# Nanobody edits at the surface of HigB-2

The target is the bacterial toxin HigB-2: MLFVELTPFIAFRAAHWADEELRSLQNHLLENPNAGDVIRGSSGLRKLRWAASGRGKRGGARVIYYHYVSNERIYLIYGYVKNEQEDLTPEQIKLLAQLMKDITHG

The starting nanobody, numbered sequentially along its chain: QVQLVESGGGLVQAGGSLRLSCAASGSTSEPYPMGWYRQAPGKQRELVAAILRSGYIYYADSVKGRFTISRGNAKNTVYLQMNSLSVEDTAVYYCAAHIPFRTDDPYTERIYLYWGQGTQVTVSS

Co-folded model of the target and the binder:
């Protein structure tokens, strides 16, 4: 399983997590790649609620990701905490779905 | 290393047109997914238009029918034709590209969104 990080996710984790938190997320997704809920209308994007460890500065993180089964890749697309951002709009979700199709299928 | 260079901004009267250009330096055999963002004073940077590697094109609702994104003959050159400009289109316009990058970690790869320095577009009434 390969993890592919996009810039919005990298910026999120750099601002909010120590390296151990990323490793915990990766281990969780290795054990259960489909842990996140499929986002309606997204062609397979998933939203995972990631509880703060209790040592973190913020609770209630959300991780947007895509599990590309045929290449055994997990694309970590976006992350946010509820108090910093509203949910993504349907138009933003559609664009991300098309971007993931472009990246994964060529 | 990739660098993005925008050009074509300037001052224009409402109803006028401008054409922005962006060239990605740094060699590649494949076109990158590229797009245009803008940032008006006091507002967050917003996606205006994108053209993906597959040729899929996206426009923000506020510019549909007025703006056209296209690729040039060079693989990593894009244009933004902006017609029927209004004062609300005044912003700094940024070119952006999604570029894959390998890391030292064998379990991790990254896809960076690279930005140009921006070009100012000012629409006078």
């Amino acid at each position: 399983m390969l993890f592919v990080e996009l810039t919005p996710f990298i910026a999120f984790r750099a601002a909010h997590w120590a390296d151990e938190e990323l490793r915990s997320l990766q281990n969780h997704l290795l054990e259960n790649p489909n842990a996140g809920d499929v986002i309606r209308g997204s062609s397979g994007l998933r939203k995972l609620r990631w509880a703060a460890s209790g040592r973190g500065k913020r609770g209630g993180a959300r991780v947007i990701y895509y599990h590309y089964v045929s290449n055994e890749r997990i694309y970590l697309i976006y992350g946010y905490v509820k108090n910093e951002q509203e949910d993504l709009t349907p138009e933003q979700i559609k664009l991300l779905a098309q971007l993931m199709k472009d990246i994964t299928h060529g | 290393q990739v660098q993005l260079v925008e050009s074509g901004g300037g001052l224009v009267q409402a109803g006028g047109s401008l054409r922005l250009s962006c060239a990605a330096s740094g060699s590649t055999s494949e076109p990158y997914p590229m797009g245009w963002y803008r940032q008006a004073p006091g507002k967050q940077r917003e996606l205006v238009a994108a053209i993906l590697r597959s040729g899929y094109i996206y426009y923000a609702d506020s510019v549909k029918g007025r703006f056209t994104i296209s690729r040039g003959n060079a693989k990593n050159t894009v244009y933004l034709q902006m017609n029927s400009l209004s004062v609300e289109d005044t912003a700094v316009y940024y070119c952006a590209a999604h570029i894959p990058f390998r890391t030292d970690d064998p379990y991790t790869e990254r896809i960076y969104l690279y930005w140009g320095q921006g070009t100012q577009v000012t629409v006078s009434s």

All structures and binding outcomes here are computed predictions, and none is an experimental measurement.

## The CDR2 and CDR3 contacts

What does S54T/I111P do to the starting nanobody, the first reference? Binder S54 hydrogen-bonds to target D102, while binder I111 rests against target V4, L6 and I103 and pairs its backbone with target E5 and T7.

Result: The variant is predicted to bind more weakly, and its placement on the target is uncertain. Proline lacks the backbone NH used in strand pairing, which makes I111P the likelier cause.

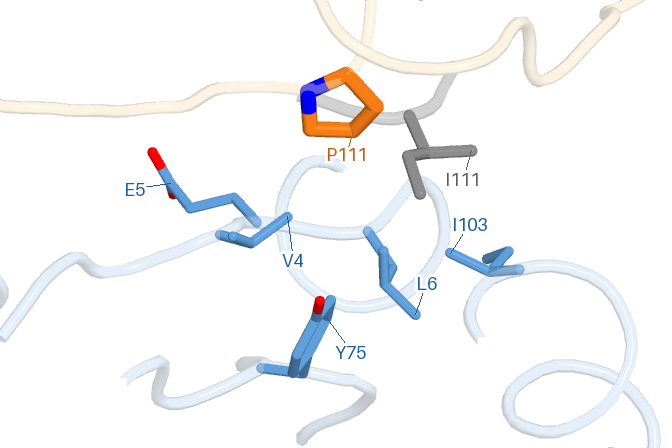
I111P near target V4, E5, L6 and I103, with the old side chain gray, the new one orange and target residues blue. Each close-up shows one of several predicted models, with close polar atoms joined by dashes; only those that persist from model to model count as bonds in the text.

How does L52N/H98V fare? Binder L52 lies against target Q98, L99 and D102 on a helix, and binder H98 also touches target L99.

Result: It is inferior by the score, with no reliable bound model. Polar asparagine may cover the helix poorly, and valine may be too short.

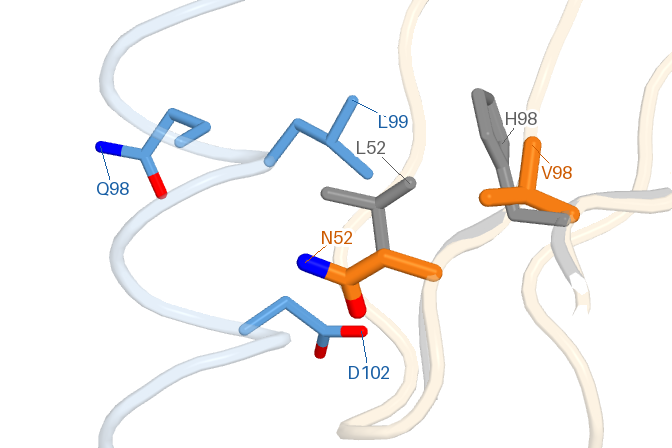
L52N/H98V laid onto the reference pose, beside target Q98, L99 and D102.

What follows from F101R/T108V in CDR3? Binder F101 has no lasting target contact, and binder T108 leans on target E5.

Result: The pair is predicted to boost binding greatly, and this variant becomes the reference. Binder V108 still meets target E5, and binder R101 finds no steady partner, so the contacts do not explain the gain. Valine's preference for strand conformations may contribute.

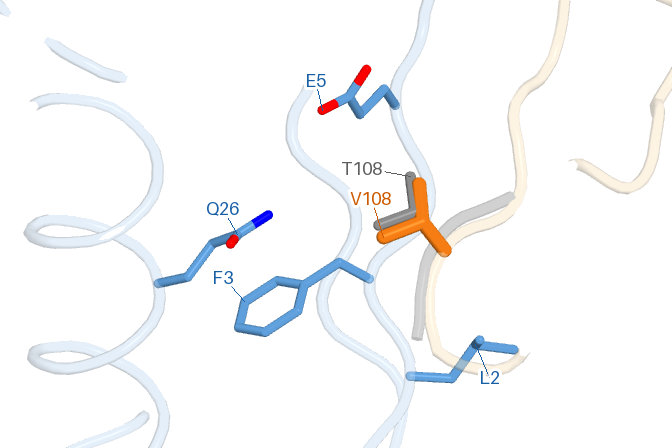
T108V with target L2, F3, E5 and Q26.

What about Y58R/R110G? Binder Y58 touches target L95. Binder R110 forms a salt bridge with target E5 and lies against target I10, near the like charge of target R13.

Result: Predicted binding is much weaker, and no dependable pose emerges. Glycine cannot make the salt bridge and may loosen the loop, while arginine is probably a poor partner for leucine.

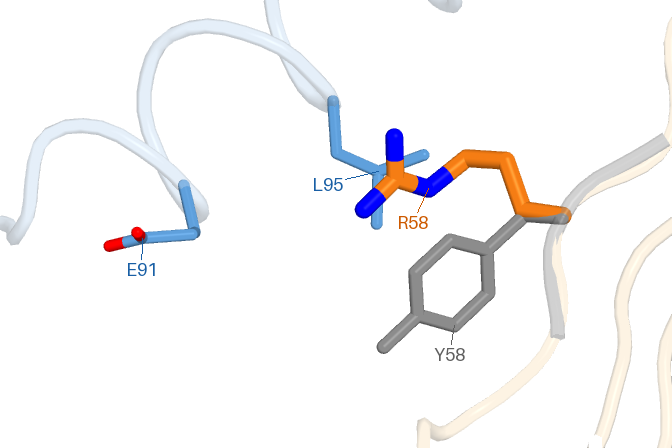
Y58R laid onto the reference pose, near target E91 and L95.

## The loops around the target's helices and strand

How does P33L/Y112K compare? Binder P33, in CDR1, contacts target L99, and binder Y112, in CDR3, contacts target I10.

Result: The edits are predicted to diminish binding. Binder L33 only grazes target L95 and L99, as binder K112 does target T7. Binder Y32, L52 and Y56 gain helix contacts, but binder R53 loses target D102 and binder H98 loses target L99. Either this rearrangement or a charge near the target's nonpolar I10 could be responsible.

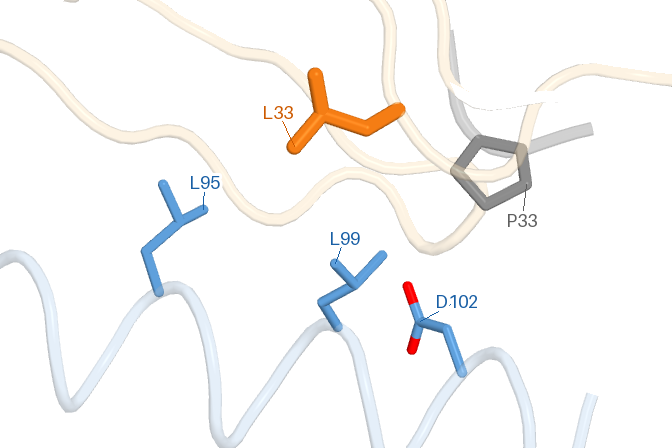
P33L beside target L95, L99 and D102.

What happens with R53H/P106F? Binder R53 touches target D102 and G106, with a backbone hydrogen bond to the former, and binder P106 brushes target L2.

Result: By the score, the variant is inferior. Binder H53 keeps the hydrogen bond and the target G106 contact but no longer rests against D102, and binder F106 still only brushes target L2. Removing a positive charge near aspartate may be the cost.

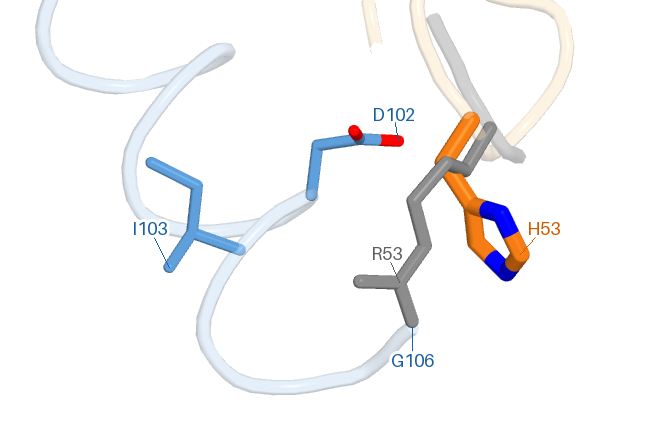
R53H with target D102, I103 and G106.

And R53N/P106V/E109Y? Binder R53 and P106 start with those same contacts. Binder E109 touches target L2 and V4 and pairs its backbone with target F3 and E5.

Result: This variant is predicted to bind far more weakly and cannot be placed with confidence. A bulky ring might disturb the strand pairing, but the three effects cannot be separated.

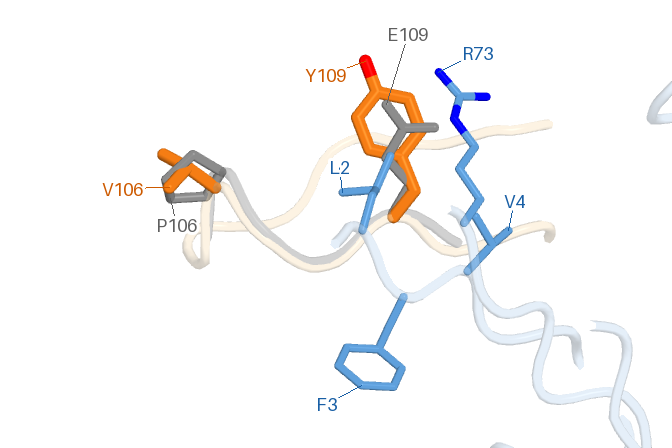
E109Y and P106V near target L2, F3, V4 and R73.

What is the effect of P33T/I111W? Binder P33 meets target L99, and binder I111 sits among target V4, L6 and I103.

Result: It is far inferior by the score, and the bound arrangement is unresolved. Tryptophan may be too large for the hydrophobic space that isoleucine fills, though P33T could share the blame.

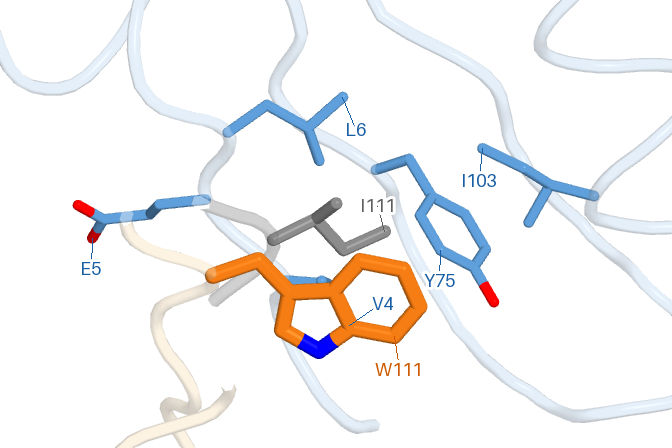
I111W among target V4, E5, L6 and I103.

Where does P33Y/Y56H land? Binder P33 and Y56 touch adjacent helix residues, target L99 and Q98 respectively.

Result: The pair is predicted to diminish binding sharply, leaving no trustworthy pose. Tyrosine may crowd the helix at binder position 33, and histidine may cover less of it at 56.

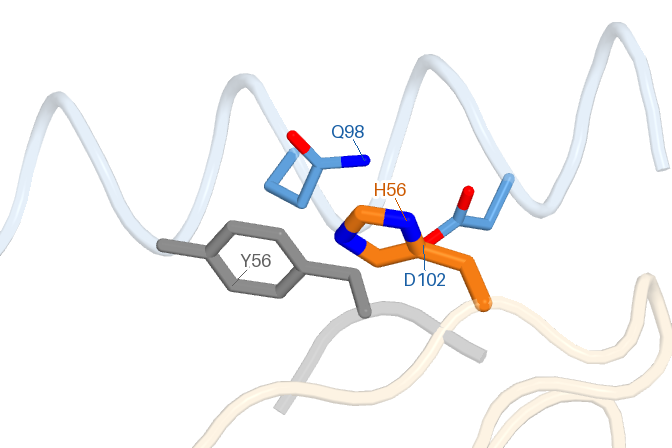
Y56H near target Q98 and D102.

## The side chains facing the helices

What does Y56V/Y112F do? Binder Y56 lies against target Q98, and binder Y112 against target I10.

Result: Modelled binding is much weaker. Binder F112 keeps the target I10 contact, but binder V56 has no steady partner and binder R53 stops resting against target D102. Losing the ring at binder position 56 seems the likelier cause.

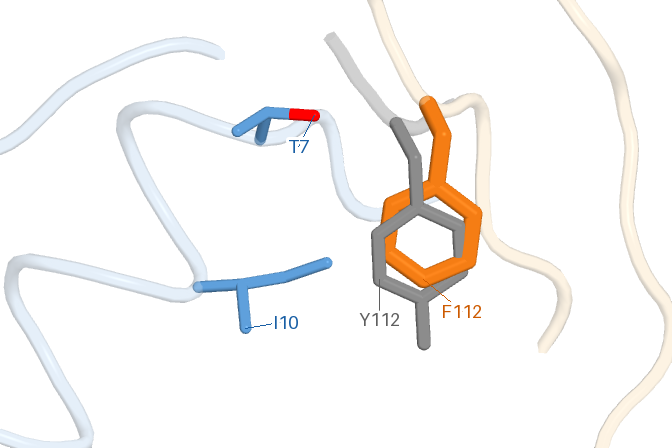
Y112F beside target T7 and I10.

How does Y58F/H98F/Y112I fare? Binder Y58, H98 and Y112 touch target L95, L99 and I10, respectively.

Result: The variant is predicted to bind more tightly and becomes the reference. Binder F58 retains target L95, binder F98 reaches target P8 as well as L99, and binder I112 only skims target T7 and I10. Binder K64, in the framework, gains a salt bridge to target E91. That bridge and broader nonpolar coverage may explain the gain, though no edit is isolated.

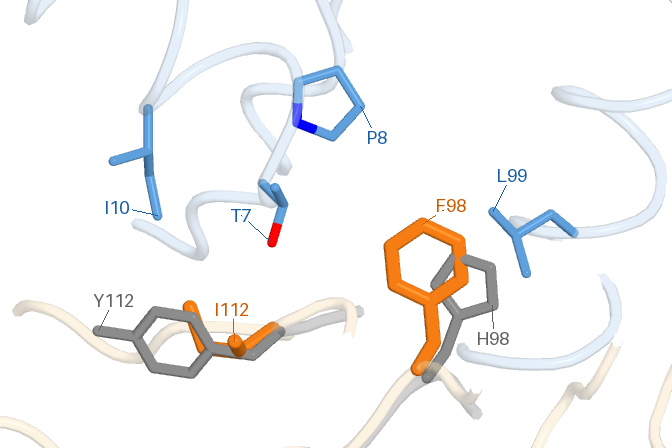
H98F and Y112I with target T7, P8, I10 and L99.

What comes of R110Y/L113Y? Binder R110 has its salt bridge to target E5 and its contact with target I10. Binder L113 touches target T7 and hydrogen-bonds to it through the backbone.

Result: By the score, it is far inferior. Binder Y113 preserves both interactions with target T7, and binder Y110 lies against target E5 and I10 without a salt bridge. Contact alone apparently cannot replace the charge pair.

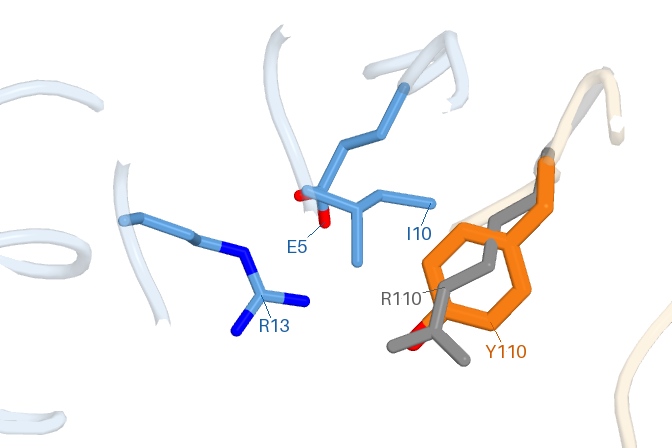
R110Y near target E5, I10 and R13.

What about S29F/P33L in CDR1? Binder S29 makes no steady target contact, and binder P33 rests on target L99.

Result: This variant is superior by the score and is carried forward as the reference. Binder F29 has no stable partner, and binder L33 only grazes target L99. Binder Y32 gains target I103, binder L52 trades target D102 for L95, and binder R53 loses its backbone bond to target D102. The benefit may come indirectly, from loops settling differently. P33L also appears in the inferior P33L/Y112K variant, so the accompanying edits seem to matter.

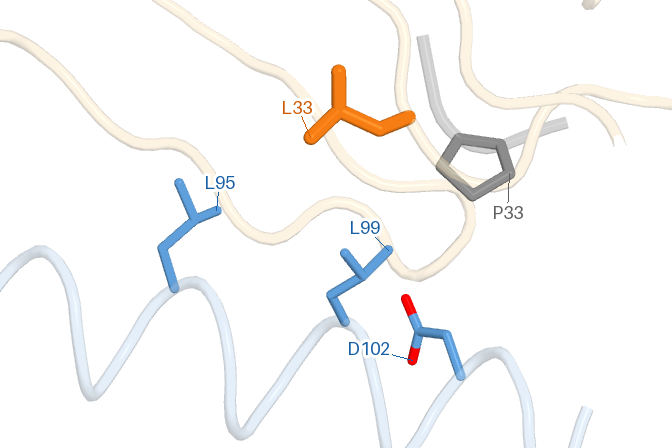
P33L with target L95, L99 and D102.

## The surroundings of the target's acidic residues

How does S54R/Y56F compare? Binder S54 hydrogen-bonds to target D102 through both backbone and side chain, and binder Y56 covers target L95 and Q98.

Result: Predicted binding is essentially unchanged, so the reference stays. Binder R54 keeps the backbone bond and leans on target D102, while binder F56 covers target K94, L95 and Q98. Both hydroxyls may be dispensable, unless opposing effects cancel.

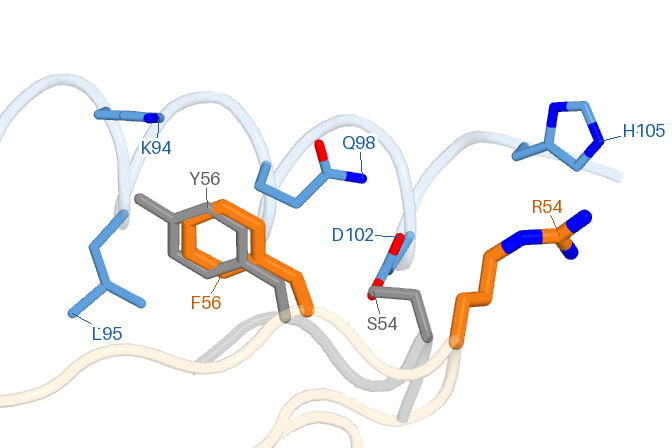
S54R/Y56F beside target K94, L95, Q98 and D102.

What follows from Y56D/R110D? Binder Y56 covers target L95 and Q98, and binder R110 pairs with target E5 beside I10.

Result: The edits are predicted to diminish binding greatly. Binder D56 hydrogen-bonds to target Q98 but loses L95 and sits near the negative D102. Binder D110 keeps target I10 but faces the negative E5. Repulsion at both sites is a plausible reason.

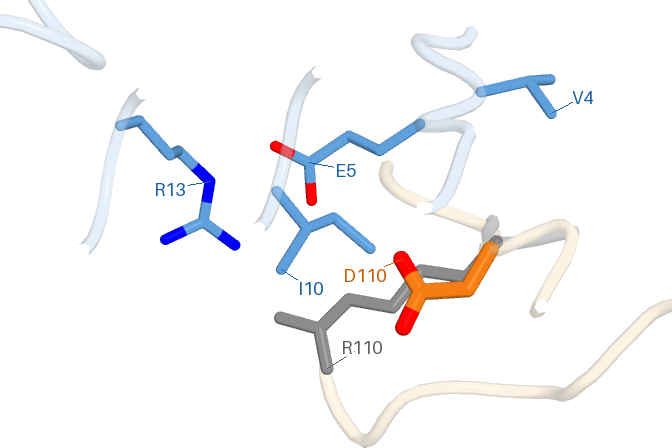
R110D with target V4, E5, I10 and R13.

What does R110D/L113V do? Binder R110 engages target E5 and I10, and binder L113 engages target T7.

Result: The variant is far inferior by the score. Binder V113 keeps both interactions with target T7, while binder D110 again sits near target E5, and binder F98 loses target L99. The charge reversal is the likeliest cause, even with the target's positive R13 nearby.

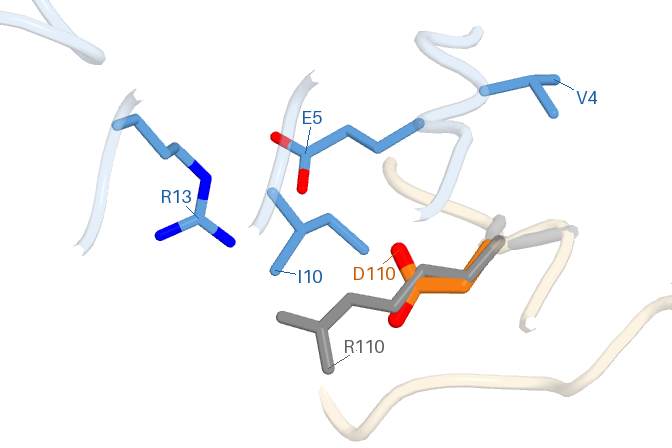
R110D beside target V4, E5, I10 and R13.

## The whole interface

The best design carries S29F/P33L/Y58F/H98F/F101R/T108V/Y112I. It is predicted to bind far more tightly than the start, with a confidently modelled interface.

Its sequence: QVQLVESGGGLVQAGGSLRLSCAASGSTFEPYLMGWYRQAPGKQRELVAAILRSGYIFYADSVKGRFTISRGNAKNTVYLQMNSLSVEDTAVYYCAAFIPRRTDDPYVERIILYWGQGTQVTVSS

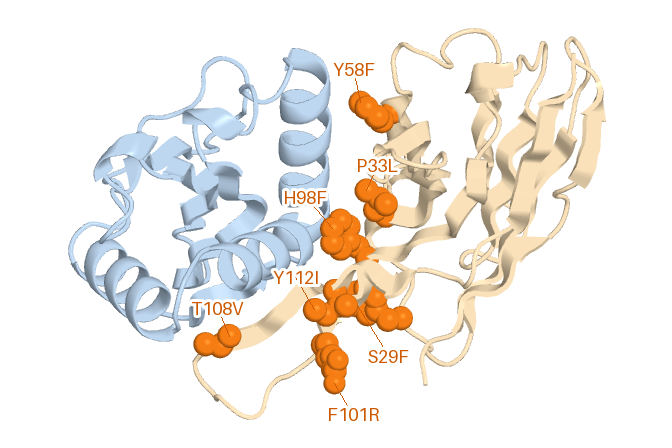
The final complex, with the target pale blue, the binder pale orange and side chains that differ from the start as orange spheres.

The predictions favor a CDR3 that runs along the target's N-terminal strand, with the backbones of binder Y107, E109 and I111 bonding to target F3, E5 and T7. They favor a medium-sized hydrophobic side chain at binder 111 and arginine at binder 110, opposite target E5. Every variant replacing that arginine is far inferior by the score, although each carries another edit.

Along the target's C-terminal helix, the models prefer nonpolar cover for L95, Q98, L99 and I103, supplied by binder L52 and aromatic rings at binder 32, 56, 58 and 98. Polar contacts flank this patch, with binder S54 meeting target D102 and binder K64 meeting target E91. Binder 112 does not appear to need a ring.

Since all edits come in combinations, the cautions are inferences. The predictions favor avoiding proline or great bulk at binder 111, small or strongly polar replacements in the helix-facing patch, and acidic side chains opposite target E5 or D102.